Scientist: The target is Activator of Hsp90 ATPase homologue 1/2-like C-terminal domain-containing protein, from Bacillaceae.

Target sequence: MMEKQGSLPEIRKTIIVDAPIEKVWEAVSTSDGIAGWWMPSTFEPILGKEFILHAGPYGDSPCKVTELIPYDRVGFDWGKDWHMSFELQQLAGDRTEFALVIPAGIMRE

Starting nanobody, numbered sequentially along the chain: EVQLVESGGGLVQTGDSLRLSCAASGSIADFESMAWFRQAPGKQRELVARVNSEGVTVYADFAKVRFTISRDTAKQTVYLQMSSLRPEDTAVYYCAVFWEGQKYWGQGTQVTVSS

Predicted structure:
């Protein structure tokens, strides 16, 4: 019998971007690109690399790159407890589906 | 639904070529994209190549020179032509298709490249 611990559902926010997947990949996989739409950081596209996310009034957060699949996804740990990923899919018409994903988690209350 | 049948894997030697095939069946005819991924033991799955419904391709850097993806829209089949194979190409290769926010995966086919 699997014992269910308290869990949070996946959060997935999806948009369609009018840009080819190569451009969207650059925007989600470089520090300059991420700063342009999200937050400044010391991100480097190197699996296992630690970086700092500068969240302004919320302070700096230590992060670590945990997934790096070019043209497909970037994932990272955010602090101790959070994981986030940027997921891409190639659409017709020079469009890209971008999803910001916080995977479902297990939390003890 | 969608079923994916992969074929063409096997044991080959360094420098050999190999062609993988993946046929999609089911009610969906116009996949937005079809792709090949691979996963070696102890490593994360990685994109090898993707091709969309208009024939536009994306390749991982390691694949740009040595691998070619193509699709036959009438047969709903995607191919991966691999040349100049190296031991580091050893992996399970997975076919994937994407349609309306859903990604469908094949069972994988083993490619083993001996030195």

Colleague: Every structure and binding effect we discuss is computed, not measured.

Scientist: What does K103F do in the nanobody's CDR3?

Colleague: Predicted binding is much weaker. Lys103 forms a salt bridge with the target's Asp72, despite lying near the target's positive Arg73. Phenylalanine has no charge to offer Asp72, and the variant has no reliable docked position. The starting design remains the template.

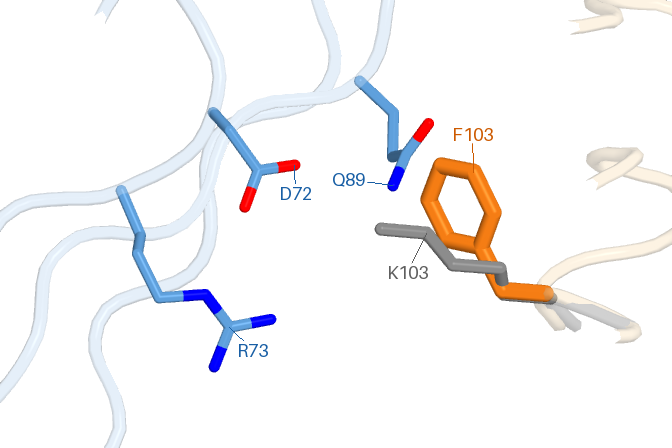
K103F overlaid on the earlier pose near Asp72, Arg73 and Gln89, with the old side chain gray, the new one orange and target residues blue. Dashes in these pictures mark polar contacts in a single prediction; a bond that most other predictions lack is treated as absent in the text.

Scientist: And E32K, in CDR1?

Colleague: That is predicted to improve binding greatly. Glu32 only grazes the target's Gln90 and Leu91, whereas Lys32 rests against its Gln89 and forms a salt bridge with its Glu97. The charge reversal probably suits that acidic neighbor. Other contacts shift too: the binder's Ser33 gains a hydrogen bond to Gln89, while its Arg50 and Asn52 stop packing against Gln90. This variant becomes the template.

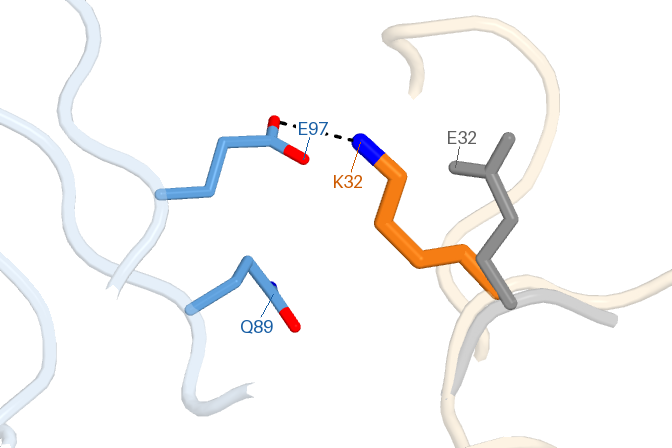
E32K beside the target's Gln89 and Glu97, with the old binder overlaid on the new pose.

Scientist: What about R50K with V58A, both in CDR2?

Colleague: The pair is predicted to bind far more weakly. In the template, Arg50 forms a salt bridge with the target's Asp72 and hydrogen bonds to its Gln89, its Gln90 and the backbone of its Tyr71 and Leu88. The binder's Val58 lies against Tyr71 and Gln90. Lysine has fewer hydrogen-bond donors and alanine fills less space, so either could contribute. No dependable pose emerges, and neither mutation is kept.

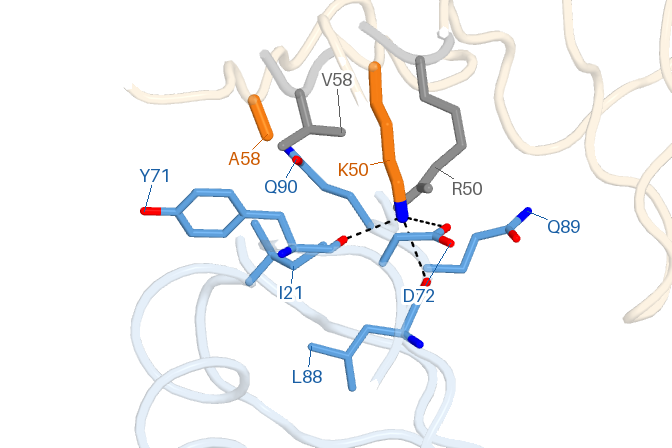
R50K and V58A with the target's Ile21, Tyr71, Asp72, Leu88, Gln89 and Gln90.

Scientist: How does K32E fare alongside F98Y in CDR3?

Colleague: Predicted binding is much weaker, so the template stands. Tyr98 packs against the target's Gln89 and hydrogen bonds to its Glu97, where phenylalanine made only glancing contacts. But returning to Glu32 removes the salt bridge to Glu97, and the binder's Arg50 loses its hydrogen bonds to Leu88 and Gln89. Given the E32K round, the reversal is the likelier cause, though tyrosine's own effect is not isolated.

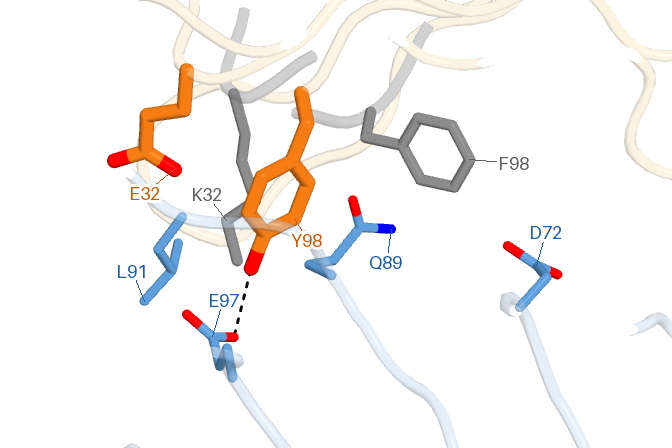
F98Y and K32E with the target's Asp72, Gln89, Leu91 and Glu97.

Scientist: Suppose R50K is paired with G101R in CDR3?

Colleague: Together they are predicted to impair binding severely. Gly101 makes a backbone hydrogen bond to the target's Arg12. An arginine there might be repelled by Arg12, while Lys50 might not sustain Arg50's network. The variant's placement is too uncertain to tell, and both are dropped.

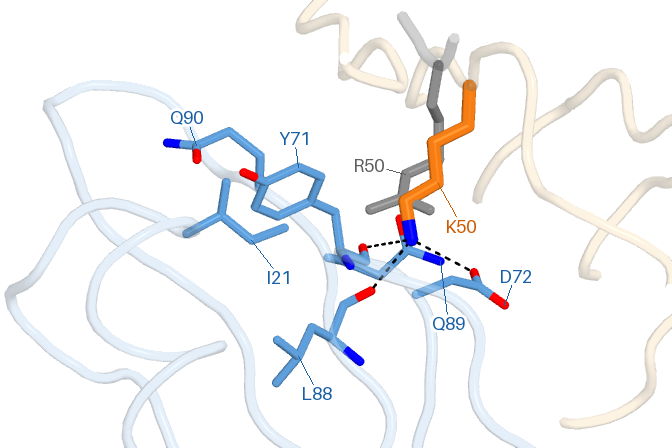
R50K with the target's Tyr71, Asp72, Leu88, Gln89 and Gln90.

Scientist: What happens with F98W and K103R?

Colleague: Predicted binding is stronger, and this becomes the template, with Lys32 retained. The contacts don't really explain the gain. Trp98 only brushes the target's Asp72 and Gln89, as phenylalanine did. Arg103 keeps the salt bridge to Asp72 and stays near Arg73, while the binder's Lys32 stops packing on Gln89. Arginine's broad charged end may suit Asp72, but the credit belongs to the pair.

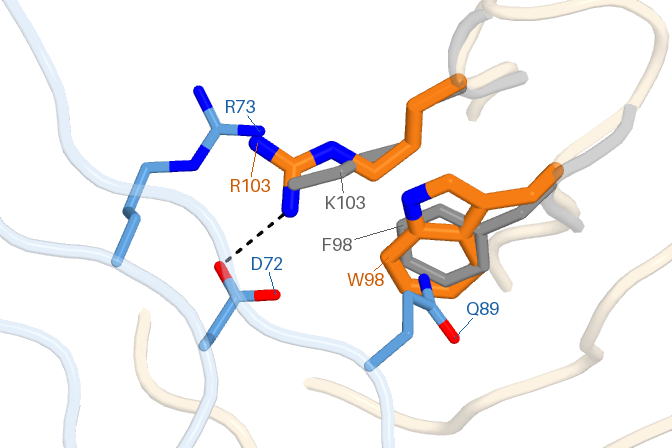
K103R and F98W with the target's Asp72, Arg73 and Gln89.

Scientist: And R103F on that template?

Colleague: It is predicted to bind much more weakly and is discarded. The ring cannot replace the salt bridge to the target's Asp72, and the nanobody finds no convincing fit. Relieving any repulsion from Arg73 apparently does not compensate.

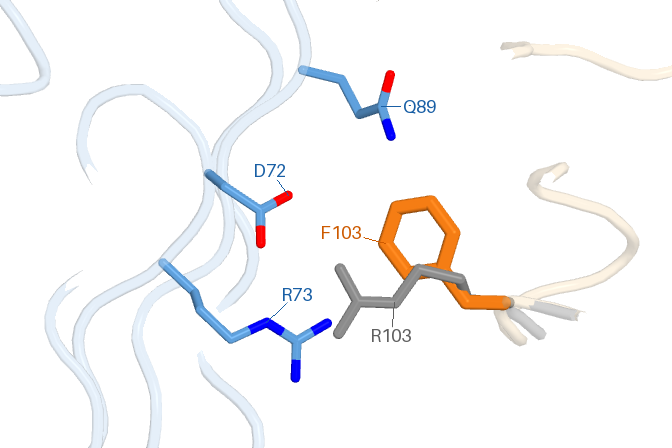
R103F overlaid on the earlier pose near the target's Asp72, Arg73 and Gln89.

Scientist: What about R50K with G101H?

Colleague: Predicted binding is weaker, so neither carries forward. Here there is a pose to inspect. Lys50 keeps the salt bridge to the target's Asp72 and the hydrogen bonds to the Tyr71 and Leu88 backbone, but loses those to the Gln89 and Gln90 side chains. His101 packs against the target's Arg12 and hydrogen bonds to it through its backbone, where glycine now scarcely reaches. The thinner network at position 50 is a plausible cause, though histidine may also contribute.

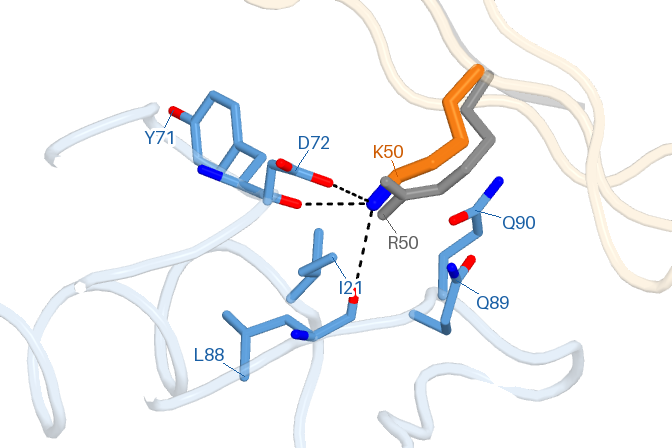
R50K among the target's Ile21, Tyr71, Asp72, Leu88, Gln89 and Gln90.

Scientist: How about Y59F in CDR2 with G101P?

Colleague: Predicted binding is essentially unchanged. Position 59 only skims the target's Tyr71 with or without its hydroxyl, and proline, like glycine, hardly meets Arg12. Elsewhere, the binder's Lys32 regains packing on Gln89, and its Glu100 comes near the target's like-charged Glu97. Both mutated positions seem peripheral, and the template stays.

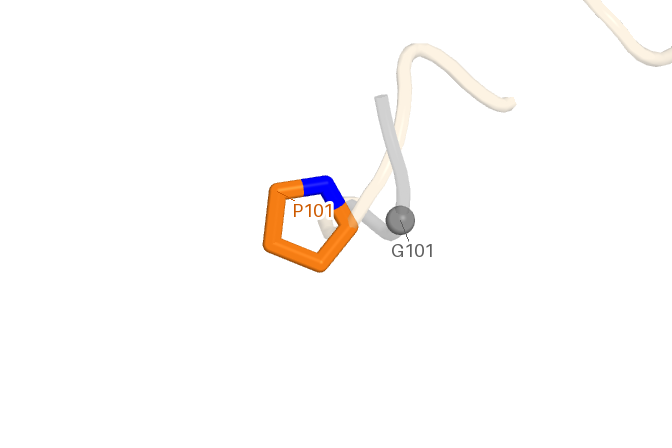
G101P, with no target residue close enough to be drawn.

Scientist: What does R50N do alone?

Colleague: It is predicted to impair binding heavily and is set aside. Asparagine can hydrogen bond, but it is short and neutral. It cannot form the salt bridge to the target's Asp72 and probably cannot span from Tyr71 to Gln90. No trustworthy pose results.

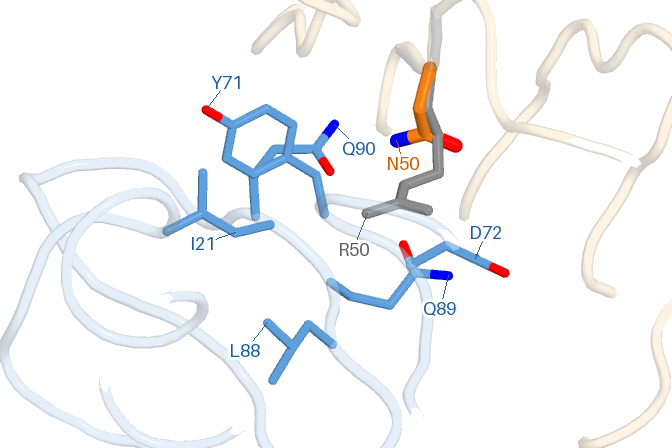
R50N overlaid on the earlier pose near the target's Tyr71, Asp72, Leu88, Gln89 and Gln90.

Scientist: And R50Q?

Colleague: Again, predicted binding is far weaker, with no settled pose. Glutamine reaches further than asparagine but still lacks a charge for the target's Asp72 and arginine's array of donors. A polar side chain alone seems insufficient, so Arg50 stays.

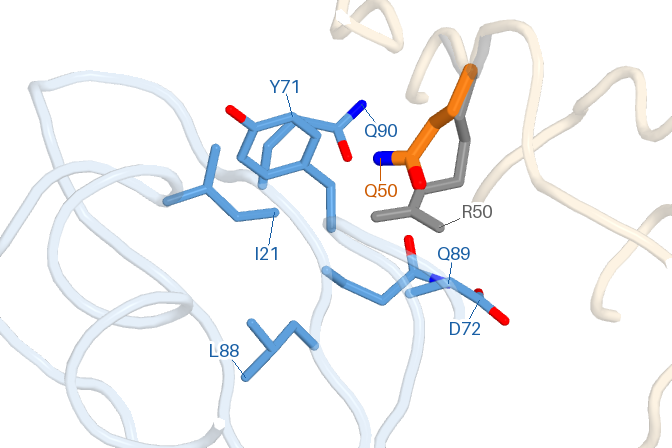
R50Q overlaid on the earlier pose near the target's Tyr71, Asp72, Leu88, Gln89 and Gln90.

Scientist: Back in CDR3, what about R103W?

Colleague: That variant is predicted to bind much more weakly. Tryptophan offers a large surface and a ring NH, but no salt bridge to the target's Asp72, and its docking is unresolved. Together with the phenylalanine rounds, this suggests that position 103 needs positive charge more than aromatic bulk. The template keeps arginine.

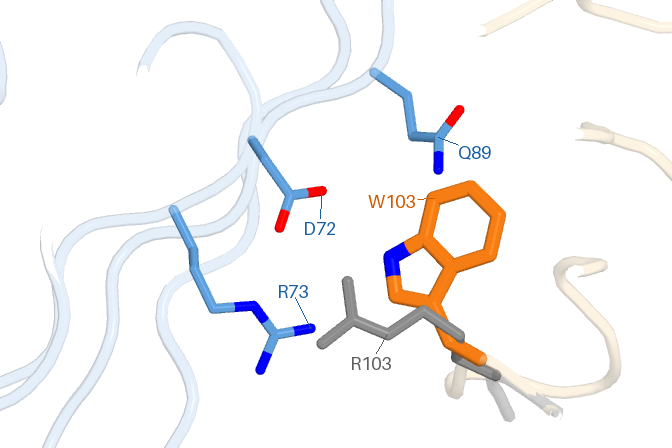
R103W overlaid on the earlier pose near the target's Asp72, Arg73 and Gln89.

Scientist: What comes of G101A?

Colleague: Predicted binding stays about the same. Ala101 packs against the target's Arg12 and makes a backbone hydrogen bond to it, where glycine has only marginal contact. Those additions bring no clear benefit, so the template keeps glycine.

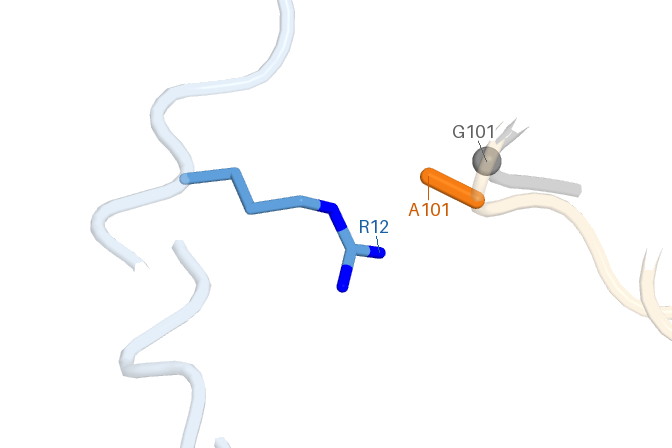
G101A beside the target's Arg12.

Scientist: And R50Y?

Colleague: Tyrosine is predicted to impair binding sharply and is not adopted. Its rigid, neutral ring and lone hydroxyl seem a poor substitute for a flexible, charged side chain linking the target's Asp72 with the polar groups around it. The model cannot place this variant with confidence.

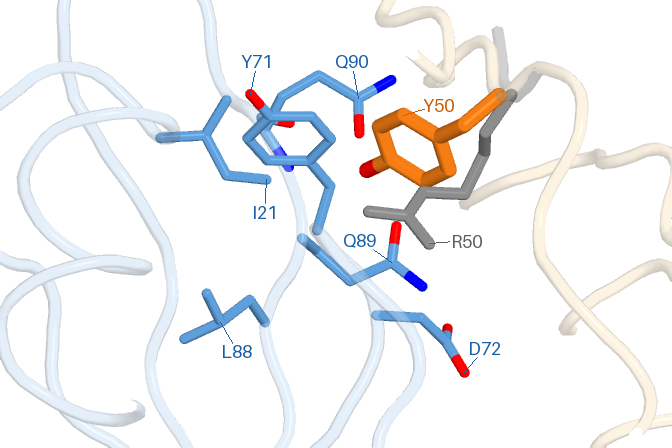
R50Y overlaid on the earlier pose near the target's Tyr71, Asp72, Leu88, Gln89 and Gln90.

Scientist: What about V51Y with V56D, in CDR2?

Colleague: Predicted binding is far weaker, and the template stands. Val51 has little contact with the target's Gln90, but Val56 makes a backbone hydrogen bond to it and nestles against Gln90, Leu91 and Ala92. Aspartate would put a charge against that largely nonpolar patch, and a bulky Tyr51 might distort the loop. With no credible pose and two mutations, the cause remains open.

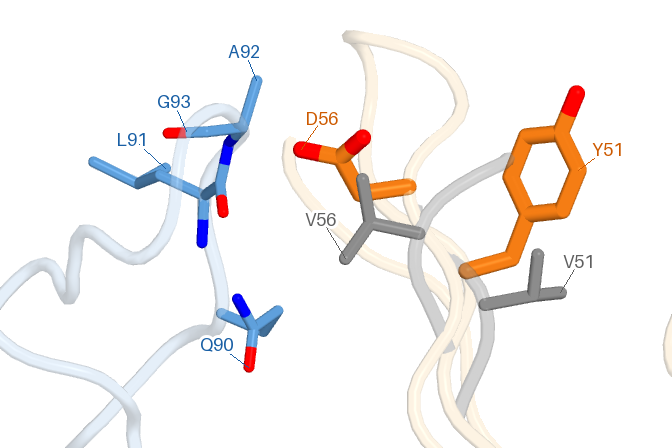
V56D and V51Y with the target's Gln90, Leu91, Ala92 and Gly93.

Scientist: And K32N?

Colleague: It is predicted to bind much more weakly, so Lys32 stays. Asparagine cannot keep the salt bridge to the target's Glu97, and no reliable pose is found. This suggests that lysine's own charge and reach matter, beyond simply removing the original glutamate.

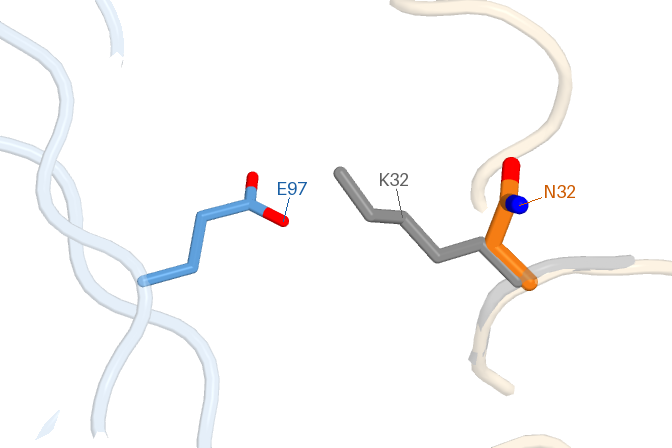
K32N overlaid on the earlier pose near the target's Glu97.

Scientist: Which design is best overall?

Colleague: The one carrying E32K, F98W and K103R. Its predicted binding is far stronger than the starting nanobody's, and its interface is modelled with confidence.

Final sequence: EVQLVESGGGLVQTGDSLRLSCAASGSIADFKSMAWFRQAPGKQRELVARVNSEGVTVYADFAKVRFTISRDTAKQTVYLQMSSLRPEDTAVYYCAVWWEGQRYWGQGTQVTVSS

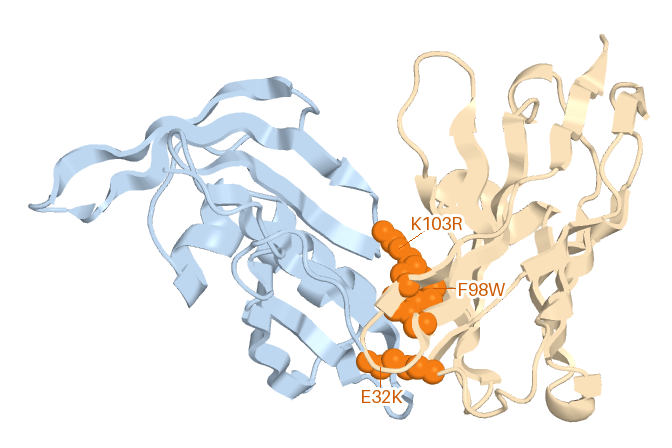
The whole final complex, with the target pale blue, the binder pale orange and the side chains that differ from the start as orange spheres.

Scientist: So what does this target want from a binder?

Colleague: The predictions favor long, positively charged side chains facing its acidic residues: lysine at binder position 32 for Glu97, and arginine at 50 and arginine or lysine at 103 for Asp72. Arg50 also ties together the target's Tyr71, Leu88, Gln89 and Gln90. Even lysine there is predicted to impair binding in every pairing, though it never appears alone.

Around those charges, the modelled interface uses the binder's Val56 and Val58 for compact nonpolar packing against Tyr71 and the stretch from Gln90 to Ala92. Its framework adds support, with Phe37 and Leu47 against Asp72, Gln44 bonding to the Leu68 backbone and Asp61 to Tyr71. Trp98 is favored only as tested, together with Arg103, while positions 59 and 101 tolerate modest changes without gain.

The predictions argue against glutamate or asparagine at 32, neutral replacements at 50 and aromatic rings at 103. Less certainly, since those mutations come in pairs, they also discourage a charge at 56, extra bulk at 51 and a smaller side chain at 58.